The target was a DUF2158 domain-containing protein from Pseudomonadota.

Target sequence: MSFQVGDVVQLNSGGPAMTVTHVGEKKFQHGGVAPIVACTWFEGTKLNKDTFKPEILSKVEKQA

Starting nanobody, numbered sequentially rather than by an antibody scheme: EVQLVESGGGLVKPGGSLRLSCAASGRIDSYNVLAWFRQAPGKEREFVSAIYGSGVITYADSVKGRFTISRDNAKNSLYLQMNSLRAEDTAVYYCAAFYLGDGYTSTDAVSYWGQGTLVTVSS

Co-folded model of the target and the binder:
């Protein structure tokens, strides 16, 4: 599944709706690359940001 | 650091419109997220809408289709156009700017807030 900036996603295990802000790659020390998806979300007035592997995210229709 | 000043609040009847403005003392394109929040009497401050540096725009479900967030980098301002206002939209509305440091975690996000502008929707 591919993601783009602006998608609203959540972890496959559940959790808050998050906004995709960047789609990129992480390089490993031993070579190779893996795709990453940077997401942000609000908890009350707190803005959170983290990166995730695409395979653990699903698109949703909720606000993030 | 940035100073944010909201304006445009007032008394309006249900179904009416208002346009809120937020003037900033620093460049608004330096922040990862610009947002509107609101706080009704006796309630917690809640998310209304955000515009991200990437151009992504999000809305709370309760305002989607009725409110429009925008920004004007040349005027260094953030706006909220509020249409089809309802009594439940009555609140103090706050402009906020969020700066996220470099990195893959959100441990040190910094937020700046305006003083608020009161919107009253009453028949």
């Amino acid at each position: 599944m591919s993601f783009q900036v602006g998608d609203v996603v959540q972890l496959n295990s559940g959790g808050p709706a998050m906004t995709v802000t960047h789609v990129g790659e992480k390089k490993f020390q031993h070579g190779g690359v893996a795709p990453i998806v940077a997401c942000t979300w609000f908890e009350g007035t707190k803005l959170n940001k983290d990166t995730f592997k695409p395979e653990i995210l699903s698109k949703v229709e909720k606000q993030a | 650091e940035v100073q944010l000043v909201e304006s445009g609040g007032g008394l309006v009847k249900p179904g009416g419109s208002l346009r809120l403005s937020c003037a900033a003392s620093g460049r608004i394109d330096s922040y990862n997220v610009l947002a509107w929040f609101r706080q009704a009497p006796g309630k917690e401050r809640e998310f209304v809408s955000a515009i991200y540096g990437s151009g992504v725009i999000t809305y709370a479900d309760s305002v989607k289709g009725r409110f429009t967030i925008s920004r004007d980098n040349a005027k260094n301002s953030l706006y909220l156009q509020m249409n089809s206002l309802r009594a439940e939209d009555t609140a103090v509305y706050y402009c906020a700017a969020f700066y996220l440091g470099d990195g893959y975690t959100s441990t040190d996000a910094v937020s700046y807030w305006g003083q608020g502008t009161l919107v009253t929707v009453s028949s």

All structures and binding outcomes described here were computational predictions, and none was measured.

The first variant, V56I+T58V+Y99D, was predicted to bind about as tightly as the starting nanobody. In the binder's CDR2, isoleucine kept valine's packing against target V5 and G6 and also reached T19. Binder position 58 only grazed target T19 with either side chain, and position 99 in CDR3 made no lasting contact. Elsewhere, new backbone hydrogen bonds came with gains and losses in packing. The starting design remained the parent sequence, the one on which further edits were made.

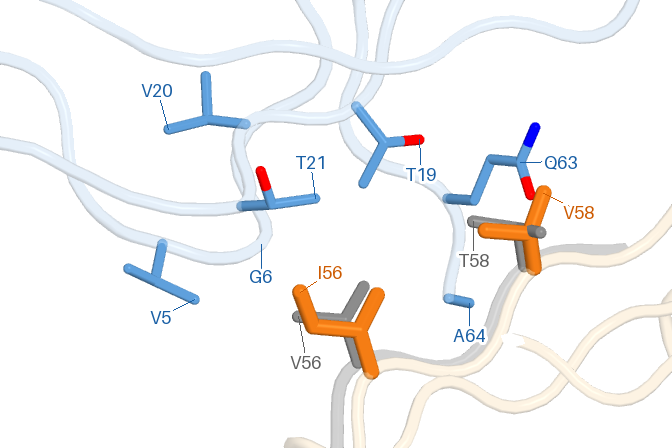
V56I+T58V near target V5, G6 and T19, with old side chains in gray, new ones in orange and target residues in blue. Dashes in these pictures mark polar contacts in a single prediction; the description keeps to bonds found in a majority of the models.

F98I+T105V, both in CDR3, was predicted to be damaging. Binder F98 had rested against target F42 and L47, whereas binder T105 had only brushed target K49. The variant could not be placed reliably on the target. Removing an aromatic ring from a hydrophobic patch was a plausible cause, although the two edits were not separated.

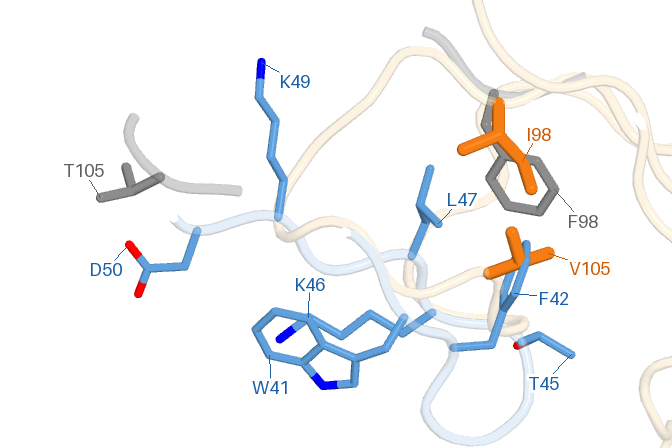
F98I+T105V beside target F42, L47 and K49.

With T58R in CDR2, the nanobody was predicted to bind more weakly. The threonine had made only glancing contact with target T19, and no dependable complex emerged with arginine. Since the similarly sized valine had been tolerated here among other edits, the length or charge of arginine may have been hard to accommodate.

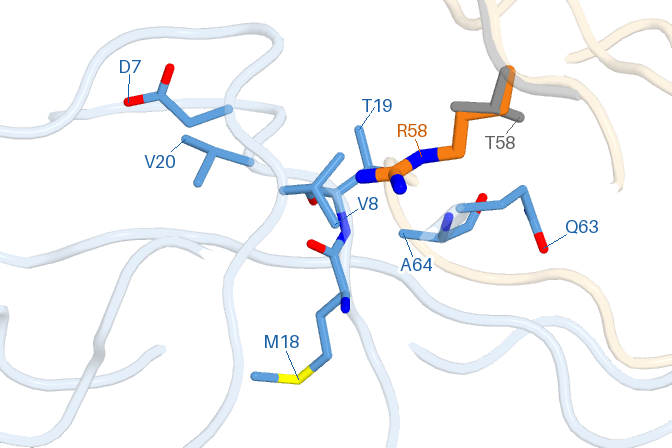
T58R near target D7, M18 and T19.

The CDR3 pair F98I+L100H was predicted to weaken binding. In the parent sequence both residues lay against target L47, with binder F98 also meeting target F42 and binder L100 meeting target K49. The variant's binding geometry was uncertain. A smaller side chain at 98 and a more polar one at 100 could each have covered this patch less well. Both variants containing F98I had fared poorly, but neither tested it alone.

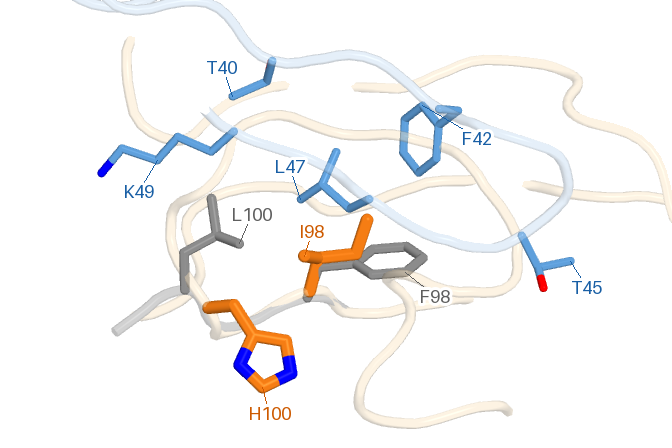
F98I+L100H with target T40, F42, L47 and K49.

Y104F in CDR3 was predicted to be tolerated, with no clear gain, and was not kept. Phenylalanine leaned on target T51 just as tyrosine had, although binder V33 lost its contact with target F42. The tyrosine hydroxyl therefore seemed to contribute little in this parent sequence.

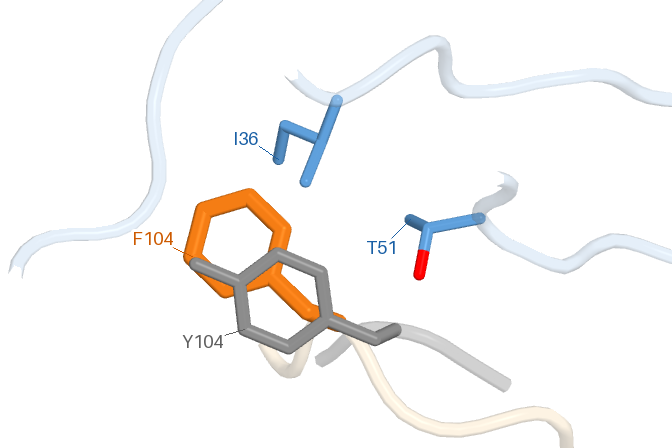
Y104F next to target I36 and T51.

Y52P+G101S+Y104L was predicted to bind more weakly. Binder Y52 in CDR2 had spanned target T19, T21 and T40, all strand threonines. In CDR3, G101 had skimmed target K49 and Y104 had touched target T51. The new contacts could not be established. Proline removed a broad ring and may have strained the backbone, but the other edits could also have contributed.

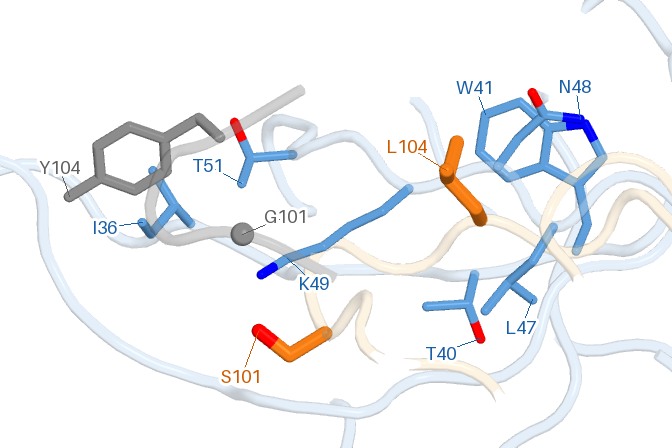
G101S and Y104L near target I36, K49 and T51.

Combining a CDR2 and a CDR3 edit, V56M+S106E was predicted to be damaging. Binder V56 had sat against target V5 and G6, and binder S106 had been just within reach of target K49. Without a trustworthy model of the new complex, the contacts did not reveal whether the longer methionine or the added negative charge was responsible.

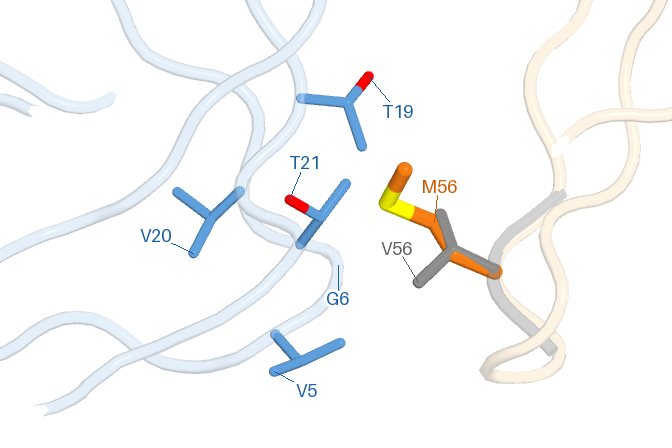
V56M beside target V5, G6 and T19.

I28L+Y99D+T105S left predicted binding essentially unchanged. Binder positions 28, in CDR1, and 99 had no persistent target contact before or after, and serine at 105 grazed target K49 as threonine had. Binder A50 took over from V33 against target F42, while binder G103 lost its backbone hydrogen bond to target K49. These peripheral edits apparently mattered little, and the starting design stayed the parent sequence.

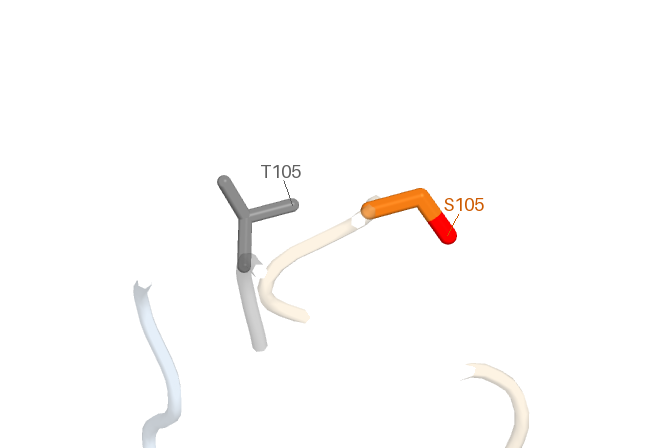
T105S, with no target residue close enough to be drawn.

V56L+S106R+T107G was predicted to bind more tightly. At binder position 56, packing shifted from target V5 and G6 to G6 and T19. Where binder S106 had scarcely reached the target, arginine lay against target D50 and formed a salt bridge with it. Binder T107 had made no stable contact, but glycine formed a backbone-to-backbone hydrogen bond with target K49, perhaps because its flexibility let CDR3 settle along that strand. Another backbone bond to target K49 passed from binder G103 to T105, and binder L100 and D108 gained packing against target T40 and K46, respectively. No single edit could be credited, and all three entered the new parent sequence.

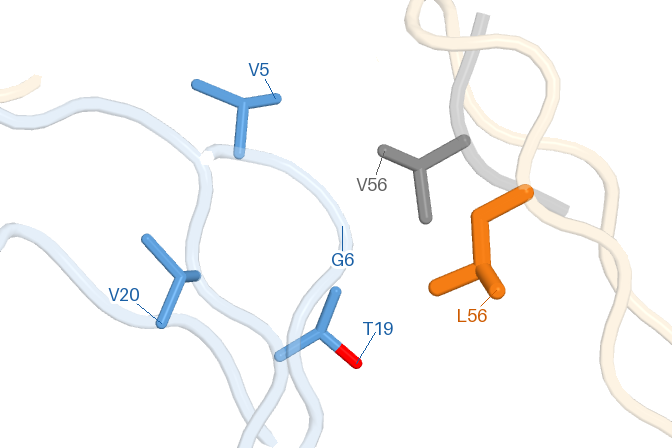
V56L with target V5, G6, T19 and V20.

Against this parent sequence, Y52Q was predicted to bind far more weakly. Binder Y52 by then packed only against target T19, yet the glutamine variant had no well-defined placement. This single edit suggested that the ring mattered more than its modest contact implied, possibly because a flexible polar side chain could neither cover the threonine nor support CDR2 as well.

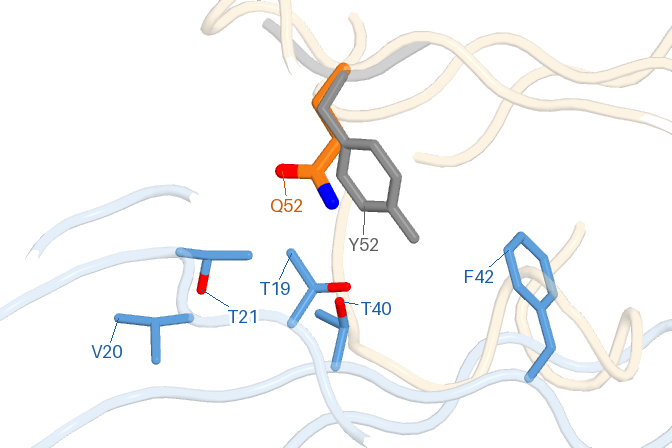
Y52Q near target T19, T21 and T40.

Y52N+Y104L+G107N was predicted to be severely damaging. In the parent sequence, binder Y52 covered target T19, and binder Y104 hydrogen-bonded to target H22 while contacting H22, I36 and T51. Binder G107 paired with the backbone of target K49. No reliable structure showed what replaced these contacts. The result agreed with a need for the ring at 52, although three interface sites had changed at once.

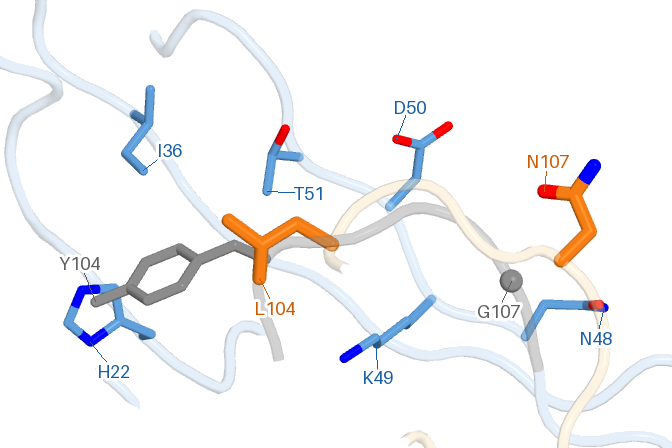
Y104L and G107N among target H22, I36, K49 and T51.

The single edit R106F was predicted to weaken binding. Phenylalanine still lay against target D50 but could not form arginine's salt bridge. Because the packing survived, the comparison suggested that this acidic site favored a positive partner, and that bulk alone was not enough.

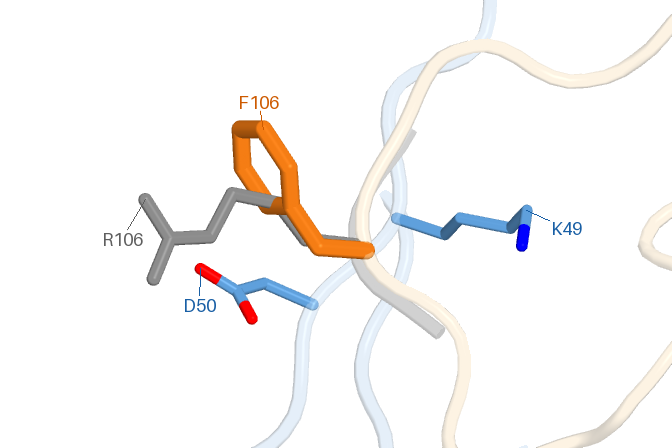
R106F beside target K49 and D50.

A run of serines in CDR3, T105S+R106S+G107S, was predicted to bind more weakly. Binder T105 and G107 had made backbone hydrogen bonds to target K49, flanking the salt bridge from binder R106 to target D50. The variant's arrangement on the target was unresolved. Loss of the positive charge offered an explanation consistent with R106F, and replacing glycine may also have restricted the loop.

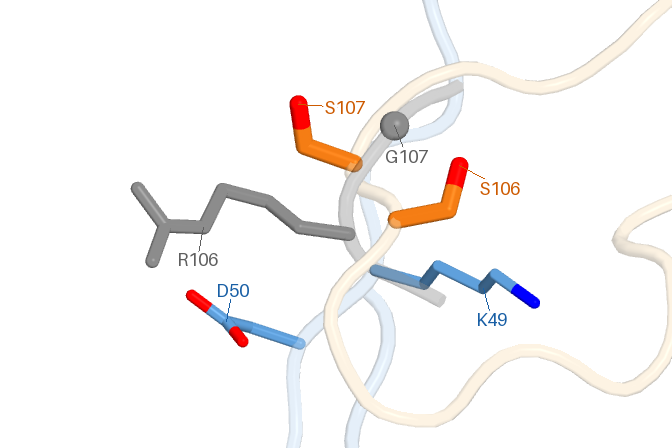
R106S and G107S near target K49 and D50.

Y104T was predicted to be tolerated, leaving binding about the same. Threonine retained contact with target I36 but gave up tyrosine's interactions with target H22 and T51. Meanwhile, binder T105 gained a hydrogen bond to target K49, and binder D108 a salt bridge with target K46, which may have compensated. A ring at 104 thus appeared dispensable, but the edit was not carried forward.

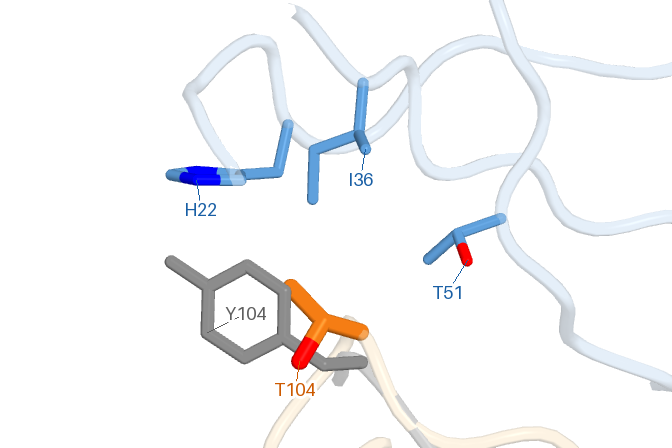
Y104T with target H22, I36 and T51.

For Y52S+A109V, predicted binding was much weaker. Binder Y52 had covered target T19, while A109 in CDR3 had nestled against target L47 and paired with its backbone. The altered complex could not be modelled with confidence. Losing the tyrosine might have sufficed, given Y52Q, although a branched valine could also have crowded the backbone pairing.

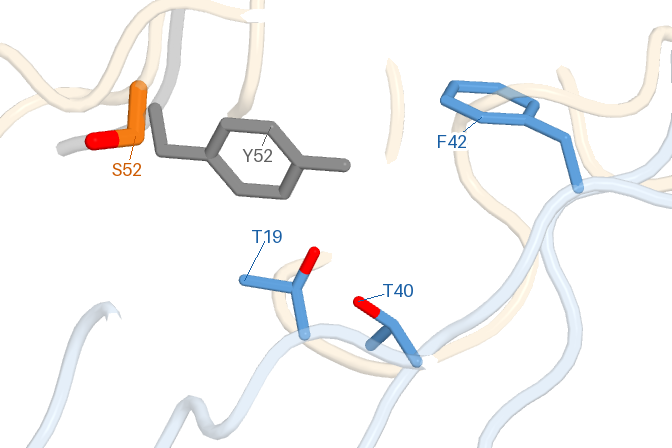
Y52S near target T19, T40 and F42.

S54F in CDR2 was predicted to be advantageous. Serine had hardly reached target V5 and G6, whereas phenylalanine packed against both and extended over target T19 and T21. The ring probably suited this surface because glycine left room for it, while valine and the threonine methyl groups offered nonpolar contact. Elsewhere, binder D108 exchanged packing against target K46 for a salt bridge. S54F joined the parent sequence.

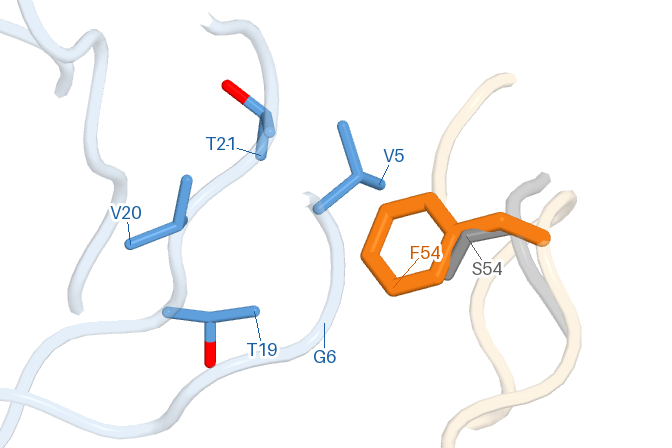
S54F beside target V5, G6, T19 and T21.

G103Y+D108R, both in CDR3, was predicted to bind more tightly. Binder G103 had only skirted target H22 and A38, but tyrosine packed against target T21 and H22. At binder position 108, arginine gave up the salt bridge with target K46 and lay against that lysine despite their like charges, while hydrogen-bonding to target N48. Binder L100 gained packing with target L47, whereas binder Y104 left target T51 and binder T105 lost its backbone bond to target K49. The new packing and hydrogen bond may have outweighed these losses and the repulsion, but neither edit was tested alone. Both were kept.

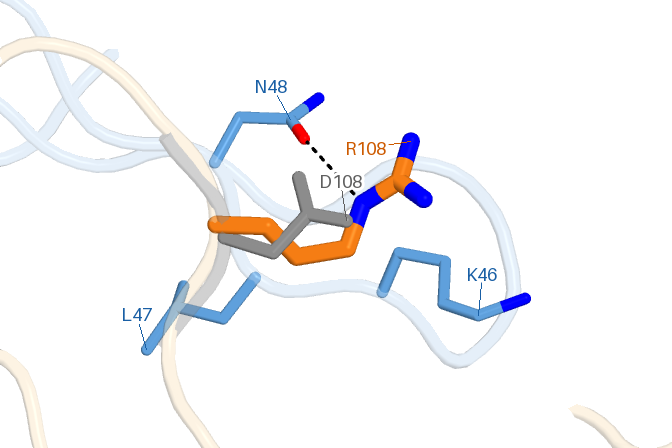
D108R next to target K46, L47 and N48.

The best design overall carried S54F+V56L+G103Y+S106R+T107G+D108R. It was predicted to bind far more tightly than the starting nanobody, and its interface was modelled with confidence.

Final sequence: EVQLVESGGGLVKPGGSLRLSCAASGRIDSYNVLAWFRQAPGKEREFVSAIYGFGLITYADSVKGRFTISRDNAKNSLYLQMNSLRAEDTAVYYCAAFYLGDYYTRGRAVSYWGQGTLVTVSS

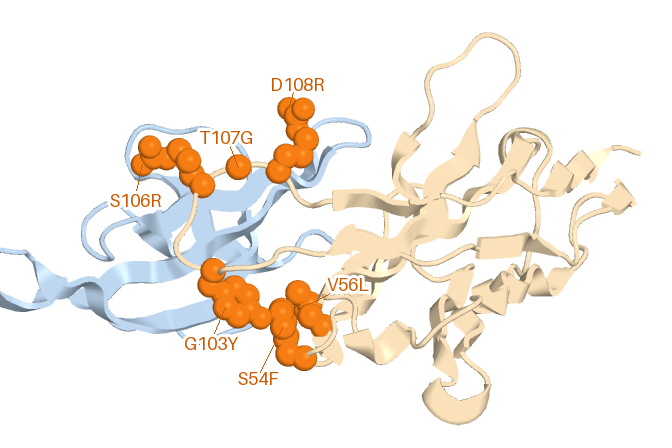
The whole final complex, with the target in pale blue, the binder in pale orange and side chains that differ from the start as orange spheres.

Taken together, the predictions favored a binder that covered target F42 and L47 with hydrophobic side chains, supplied by binder V33, F37, F47, F98 and L100, while framework R45 and W113 rested against target T45. They favored aromatic rings over target V5, G6, T19 and T21, with single edits supporting binder Y52 and F54. Binder Y103 extended this cover to target H22, although its own contribution was not isolated. Along the target strand from L47 to D50, the preferred design placed a positive side chain at binder 106 opposite target D50, and used the small binder residues G107 and A109 to pair with the backbones of target K49 and L47. Binder position 104 was more permissive, accepting phenylalanine or threonine.

The predictions argued against a smaller polar residue at binder 52, arginine at 58 and removal of the charge at 106. Less certainly, because those edits came in combinations, they also disfavored giving up the ring at binder 98, making 100 polar, or enlarging 107 and 109.